# Nanobody variants against ribosomal protein S3AE

The target is ribosomal protein S3AE from Pseudomonadota: MLQALSFPIRKECPPGACTCNRELLLADPQADLRVLRLTREEEKRLIERIERVCSYAELLHVCERIQAQLGLTLKIAPGSNEVRTVRGLIIELEDRPGLCRKIRQSVPAAVRRCMDRHPEIVYAILDQHDLFRTG

The starting nanobody, numbered sequentially along its chain, is: QVQLVESGGALVQPGGSLRLSCAASGFTFSDSYMSWYRQAPGKEREWVAAILLFIDFTSYEDSVKGRFTISRDDARNTVYLQMNSLKPEDTAVYYCARHVGTSLSGPDYWGQGTQVTVSS

The two are predicted to dock like this:
Amino acid sequence: MLQALSFPIRKECPPGACTCNRELLLADPQADLRVLRLTREEEKRLIERIERVCSYAELLHVCERIQAQLGLTLKIAPGSNEVRTVRGLIIELEDRPGLCRKIRQSVPAAVRRCMDRHPEIVYAILDQHDLFRTG
Amino acid sequence: QVQLVESGGALVQPGGSLRLSCAASGFTFSDSYMSWYRQAPGKEREWVAAILLFIDFTSYEDSVKGRFTISRDDARNTVYLQMNSLKPEDTAVYYCARHVGTSLSGPDYWGQGTQVTVSS
């Protein structure tokens, strides 16, 4: 018998109609529920953690941990216009059930603020993407 | 081979402080979602505090917020629960727990528990 003990999950969404479809996850016994661990307090701490990133290696680490712990994919790639600045990057938190619109917007914004303070991260991404994609 | 060993439980007076320790082994500590639960006599086991170790996310049940602090020591693979301003209603067996799965079914691994008693 499973213990009827749960870890903290996000209990409510922002006031008004919620579009994250949290209910679909709770109804599906096969669903990946890791995203529901991201409570309102943890959203704040995630944003603060991203804003403290100061290197490309650190950003990669955060991306990997977000995927492993929360099941969220932070996508960072060059856009189609070949601009070699932060404006030329696609920075998105991949949409999925249980992910509120607020955090889908605030995480990429925090990454862009980090890159404004540390432009070398942008250059590292563009250079790594070029080398990785040759072939 | 996952082991969680709690220690530090004691009898304390109301208003007192106590620090619980949870020594962990058999898994990658830095990638873990760890928590403390407690079970008072005649009651269901309830969540108290949690920490996502990779980015130091901490969270607390409302009745302990401001009084309890969860923390870590990576060199010792240990999670702590610092309990201040203890009240008789904090009397319980305290359990360290580890979450691995993706469901809301609760922790996958439990320690044996350590008794905390708050009484005059």

All structures and outcomes here are computed rather than measured, so real binding may differ.

## 1. Ser30Asp

The Ser30Asp mutant shows about the same predicted affinity as the starting nanobody, which remains the working design. The replacement trades a small hydroxyl for a negative charge in CDR1, the first of three binding loops. Neither molecule is placed reliably on the target, so contacts cannot explain the tie.

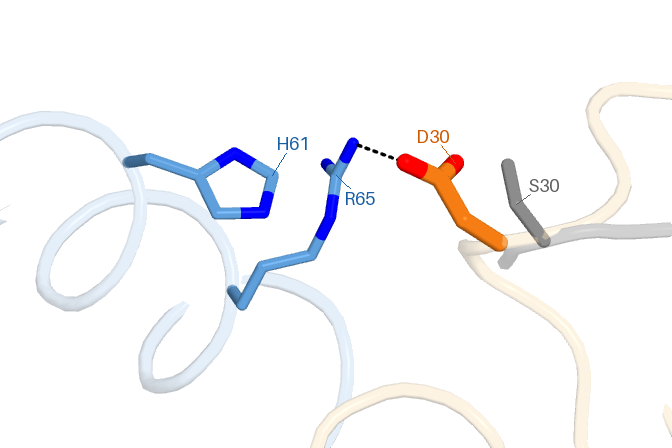
Ser30Asp is shown with target His61 and Arg65, with the old side chain gray, the new one orange and target residues blue. The close-ups each come from a single predicted structure, whose polar contacts are dashed; the description keeps to bonds found in a majority of the models.

## 2. Phe54Val + Ser59Leu

In the Phe54Val + Ser59Leu mutant, predicted binding is weaker than in the working design. CDR2 gives up an aromatic ring at 54 and gains a hydrophobic side chain at 59. With no trustworthy model of either complex, and two replacements made together, the loss cannot be assigned to one position.

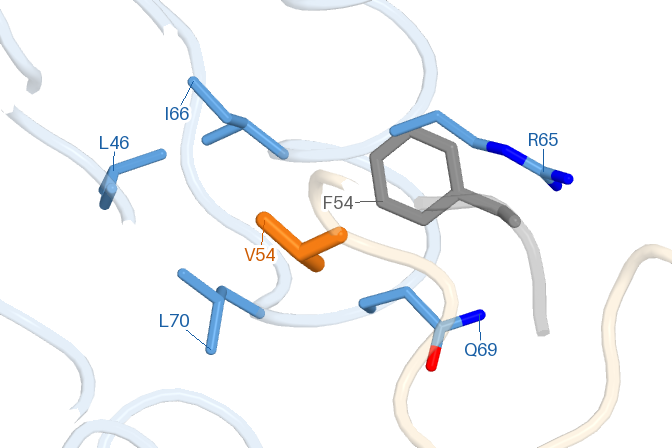
Phe54Val is shown with target Leu46, Arg65 and Gln69, the old binder overlaid on the new pose.

## 3. Asp31Glu

With Asp31Glu, the binder is expected to hold the target more loosely. This CDR1 replacement keeps the negative charge but extends it by one methylene group. Side-chain length may therefore matter here, although the binding geometry is too uncertain to show why.

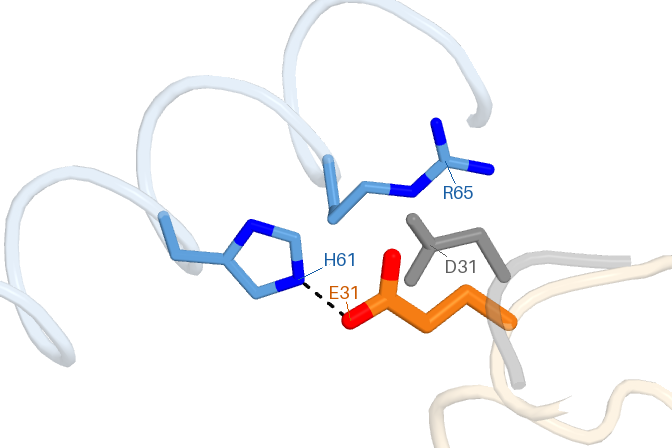
Asp31Glu is shown with target His61 and Arg65, the old binder overlaid on the new pose.

## 4. Ser32Val

Ser32Val brings a loss of predicted affinity. Valine is branched and nonpolar, and lacks the hydrogen-bonding hydroxyl that serine offers in CDR1. Neither version docks convincingly, leaving open whether the cost lies at the interface or within the loop.

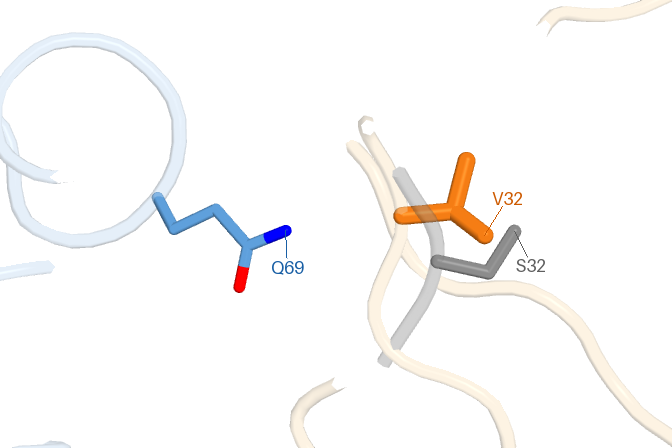
Ser32Val is shown with target Gln69.

## 5. Phe57Arg

In the Phe57Arg mutant, the modelled association is weaker than in the working design. A flat, hydrophobic ring in CDR2 becomes a long, flexible, positively charged side chain. No dependable contacts are available to separate the effect of charge from that of shape.

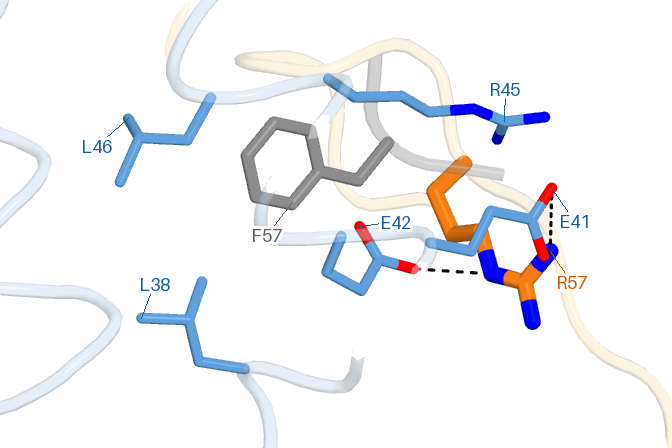
Phe57Arg is shown with target Glu41, Glu42 and Arg45.

## 6. His99Leu + Ser103Phe

With His99Leu + Ser103Phe, the binder is predicted to attach more loosely. Both replacements turn polar CDR3 residues into hydrophobic ones, which generally pays only where a matching surface can bury them. The placement on the target stays uncertain, and the two effects cannot be told apart.

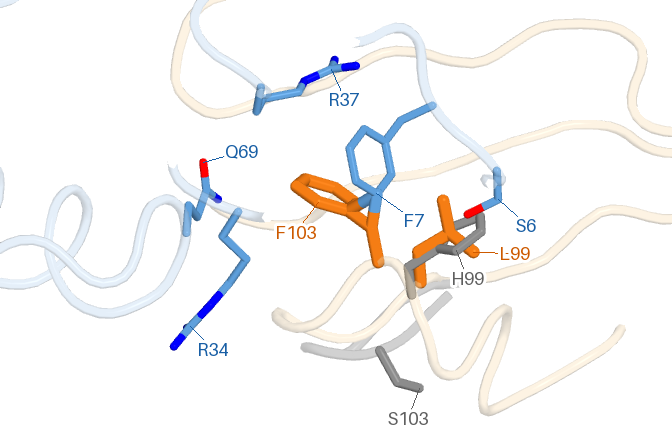
His99Leu + Ser103Phe is shown with target Phe7, Arg34, Arg37 and Gln69, the old binder overlaid on the new pose.

## 7. Ser103Leu

Ser103Leu lowers predicted affinity. Here a hydrophobic residue enters this CDR3 position alone. Together with the previous mutant, the result suggests that 103 is poorly suited to nonpolar bulk, though there is no reliable structure to support that inference.

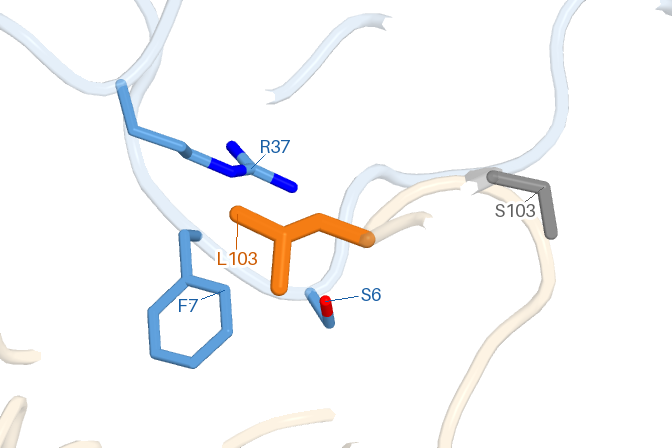
Ser103Leu is shown with target Ser6, Phe7 and Arg37, the old binder overlaid on the new pose.

## 8. Asp56Tyr + Phe57Arg

In the Asp56Tyr + Phe57Arg mutant, computed binding is weaker than in the working design, which is still the starting sequence. CDR2 loses a negative charge and gains a positive one. A neighboring tyrosine does not rescue Phe57Arg, and the complex remains too poorly defined to give a reason.

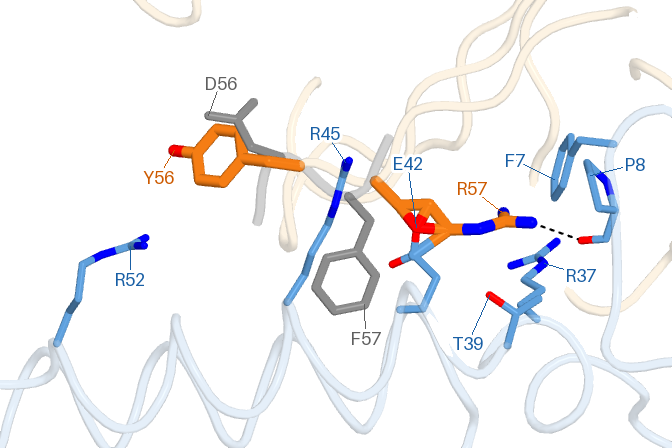
Asp56Tyr + Phe57Arg is shown with target Arg37, Glu42, Arg45 and Arg52.

## 9. Ser103Asp + Leu104Arg

With Ser103Asp + Leu104Arg, the binder is predicted to hold the target more tightly, and this mutant becomes the working design. The complex now has a credible arrangement. In CDR3, Asp103 forms a salt bridge with Arg37 on a target helix. Binder Arg104 hydrogen-bonds to the backbone of target loop residues Asp28 and Pro29, and lies against Pro29, Ala31 and Leu33.

Aspartate complements the target's positive charge, while arginine has the reach and the donors to engage backbone carbonyls. Both are plausible contributors, but neither is tested alone.

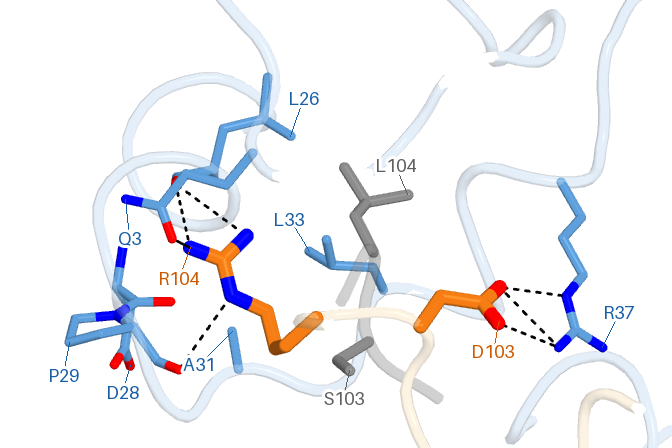
Ser103Asp + Leu104Arg is shown with target Asp28, Pro29, Leu33 and Arg37, the old binder overlaid on the new pose.

## 10. Leu52Gly

Leu52Gly causes a large loss of predicted affinity. In the working design, Leu52 of CDR2 rests against target Gln69; with glycine, the binder can no longer be placed with confidence. Removing the side chain probably leaves a gap and may also make the loop more flexible.

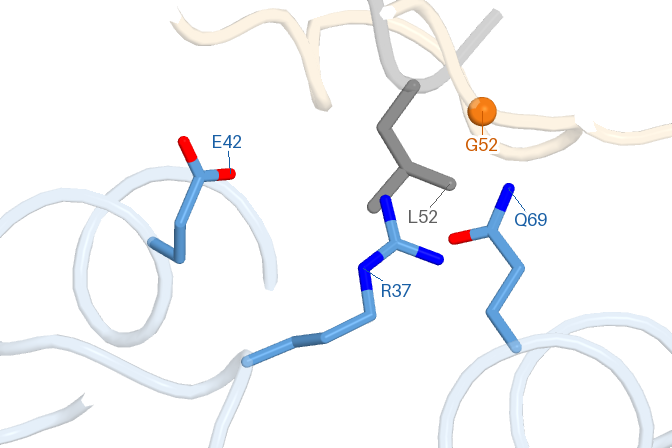
Leu52Gly is shown with target Arg37, Glu42 and Gln69.

## 11. Thr102Leu

In the Thr102Leu mutant, binding is expected to be weaker than in the working design. Thr102 of CDR3 touches target Asp32, and its backbone hydrogen-bonds to that of target Leu33. The mutant has no dependable pose. A larger, wholly nonpolar side chain may fit badly beside an aspartate where the two backbones run so close.

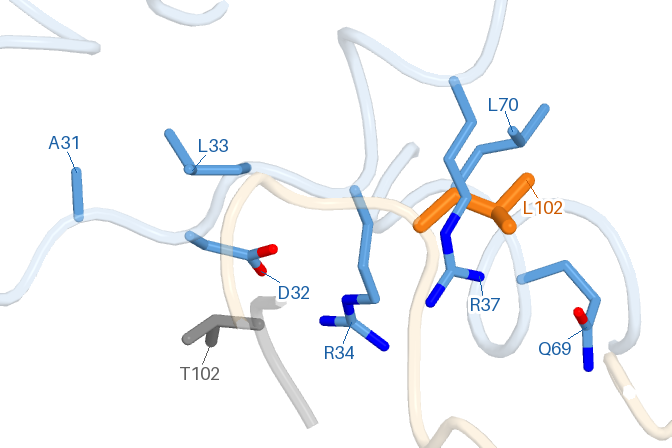
Thr102Leu is shown with target Asp32, Leu33 and Arg34, the mutant overlaid on the earlier design's pose.

## 12. Thr102Arg

With Thr102Arg, the predicted grip on the target is looser. Arginine might seem a natural partner for target Asp32, but threonine's defined contacts with that residue and Leu33 give way to an uncertain complex. Since both a nonpolar and a charged replacement fare worse, excess size is a reasonable shared explanation.

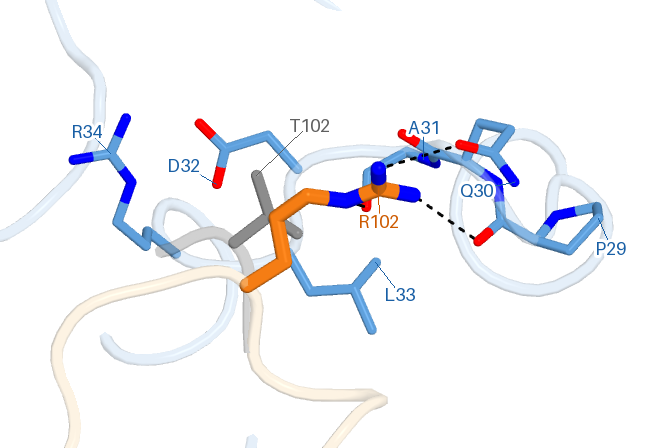
Thr102Arg is shown with target Asp32, Leu33 and Arg34.

## 13. Tyr33Gln

Tyr33Gln reduces predicted affinity. Tyr33 in CDR1 sits against target Phe7 and Arg37, and the binder's position becomes unreliable without it. Glutamine remains polar but lacks the broad ring, which probably suits both an aromatic neighbor and the flat end of an arginine.

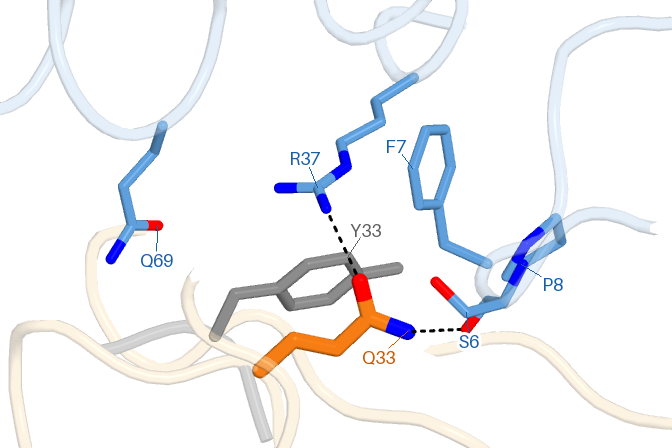
Tyr33Gln is shown with target Phe7 and Arg37.

## 14. Leu52Asn

In the Leu52Asn mutant, predicted binding is far stronger than in the working design, and the replacement is carried forward. Where leucine only leans on target Gln69, asparagine hydrogen-bonds to both Glu42 and Gln69 of the target.

The two side chains are of similar length, but an amide can donate and accept hydrogen bonds. The order of glycine, leucine and asparagine suggests that filling this space helps and that satisfying its polar groups helps further.

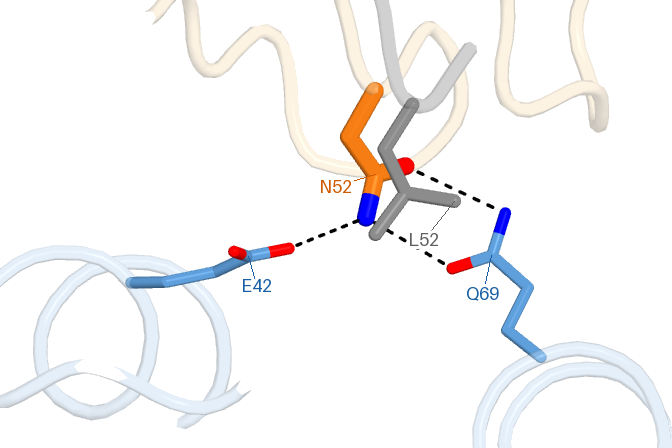
Leu52Asn is shown with target Glu42 and Gln69.

## 15. Ala50Tyr + Ile55Thr

With Ala50Tyr + Ile55Thr, the binder is modelled as holding more loosely. In CDR2, Ala50 has no consistent target contact, whereas Tyr50 reaches target Phe7 and Pro8. Ile55, however, nestles among target Glu42, Arg45, Leu46 and Arg49; the smaller Thr55 keeps only Arg45, adding a backbone hydrogen bond to it.

Elsewhere, binder Asp31 exchanges its backbone hydrogen bond to target Arg65 for a salt bridge, and framework Tyr37 loses its hydrogen bond to target Ser6. Reduced helix packing may outweigh the gains, but either replacement could be responsible.

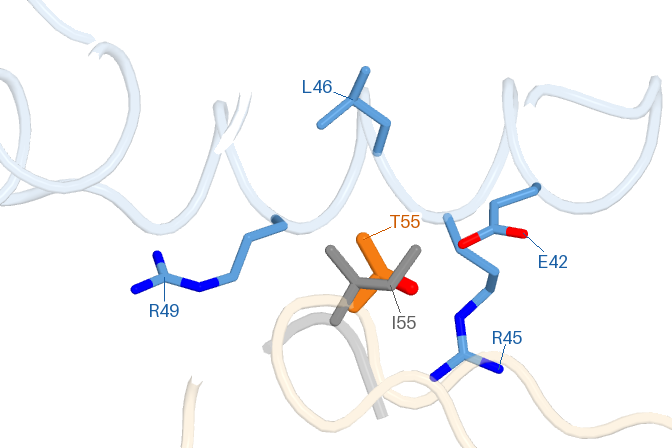
Ile55Thr is shown with target Glu42, Arg45, Leu46 and Arg49.

## 16. Thr102Arg + Arg104Tyr

Thr102Arg + Arg104Tyr gives a drop in predicted affinity. Arg102 loses threonine's contacts with target Asp32 and Leu33 and brings its positive charge near target Arg34. Tyr104 lies along target Ala31 to Arg34 and hydrogen-bonds to Asp32, but the bonds to the Asp28 and Pro29 backbone disappear.

Binder Asp56 also gains a salt bridge with target Arg45. Repulsion could add to the size problem suspected at 102, although the tyrosine's share of the outcome is unknown.

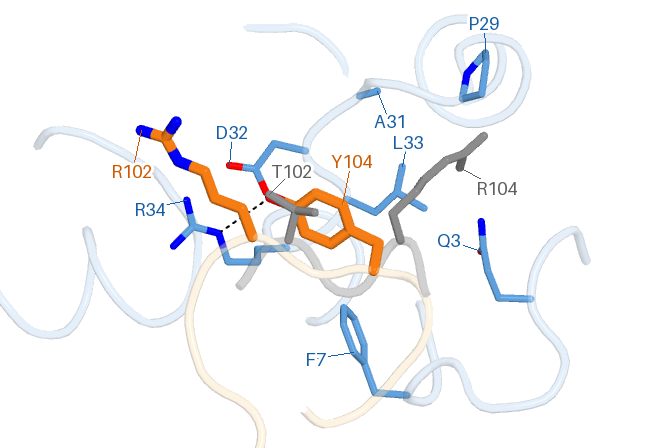
Thr102Arg + Arg104Tyr is shown with target Pro29, Asp32, Leu33 and Arg34.

## 17. Asp56Glu + Arg104Trp

In the Asp56Glu + Arg104Trp mutant, computed binding is far weaker than in the working design. Glu56 retains the backbone hydrogen bond to target Arg45 and adds a salt bridge with target Arg52. Trp104 leaves the target's Asp28 and Pro29 to settle against Phe7, Arg34 and Arg37, hydrogen-bonding to the Ala68 backbone.

The whole binder shifts. Its Phe54 picks up target Leu46 and Gln69, but Asn52 loses its bond to target Glu42, and Asp31 and Ile55 stop packing against target Arg65 and Arg49, respectively. Losing Arg104 as an anchor would fit this mutant and the previous one, though neither isolates it.

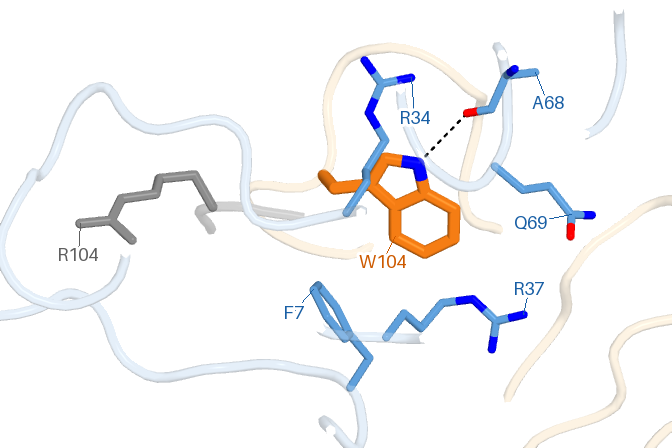
Arg104Trp is shown with target Phe7, Arg34, Arg37 and Ala68, the old binder overlaid on the new pose.

## 18. Phe57Asn

With Phe57Asn, the binder is expected to hold the target more tightly, and the replacement joins the working design. Asn57 preserves phenylalanine's contacts with target Glu41, Glu42 and Arg45 and adds a hydrogen bond to Glu42. Binder Phe54 also gains contact with target His61.

A compact amide seems to suit this charged helix face better than a hydrophobic ring. Polarity alone may not suffice, since arginine here lowers predicted affinity in the starting sequence.

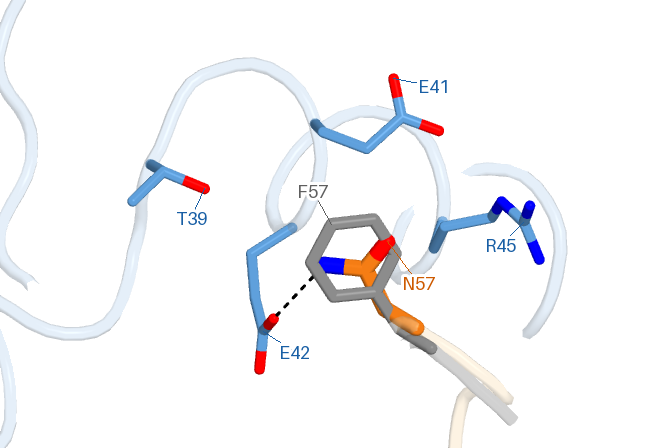
Phe57Asn is shown with target Thr39, Glu41, Glu42 and Arg45.

## What the target wants from a binder

The best design overall carries Leu52Asn + Phe57Asn + Ser103Asp + Leu104Arg and is predicted to bind far better than the start, with a confidently modelled interface.

Its sequence is: QVQLVESGGALVQPGGSLRLSCAASGFTFSDSYMSWYRQAPGKEREWVAAINLFIDNTSYEDSVKGRFTISRDDARNTVYLQMNSLKPEDTAVYYCARHVGTDRSGPDYWGQGTQVTVSS

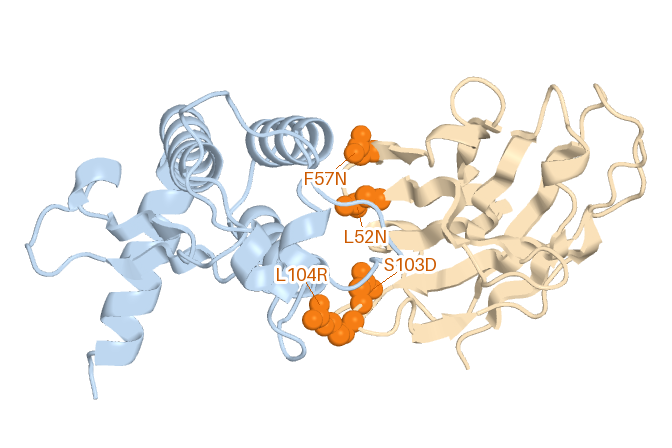
The whole final complex is shown with the target pale blue, the binder pale orange and the side chains that differ from the start as orange spheres.

In CDR2, the predictions favor short, neutral hydrogen-bonding side chains at 52 and 57. Both asparagines engage target Glu42, and Asn52, which gives the largest gain from a single replacement, also reaches Gln69. Between them, hydrophobic Phe54 and Ile55 cover helical surface that includes target Leu46, Arg49 and Val62.

In CDR3, they favor a small residue such as threonine at 102, together with an acid at 103 facing target Arg37 and an arginine at 104 reaching the backbone of target Asp28 and Pro29. In CDR1, they favor an aromatic ring at 33 against target Arg37, and the short Asp31, which hydrogen-bonds to target His61 and makes backbone hydrogen bonds to Arg65 and Gln69. Framework Tyr37 and Trp47, never varied here, meet the target loop from Ser6 to Pro8.

The predictions argue against glycine at 52, arginine at 57, glutamate at 31, valine at 32, bulk at 102 and large hydrophobic residues at 103. Less directly, because the evidence comes from paired replacements, they also discourage shrinking 54 or 55 and putting an aromatic residue at 104. Added contacts are not favored when they come at the cost of the hydrogen bonds and packing already in place.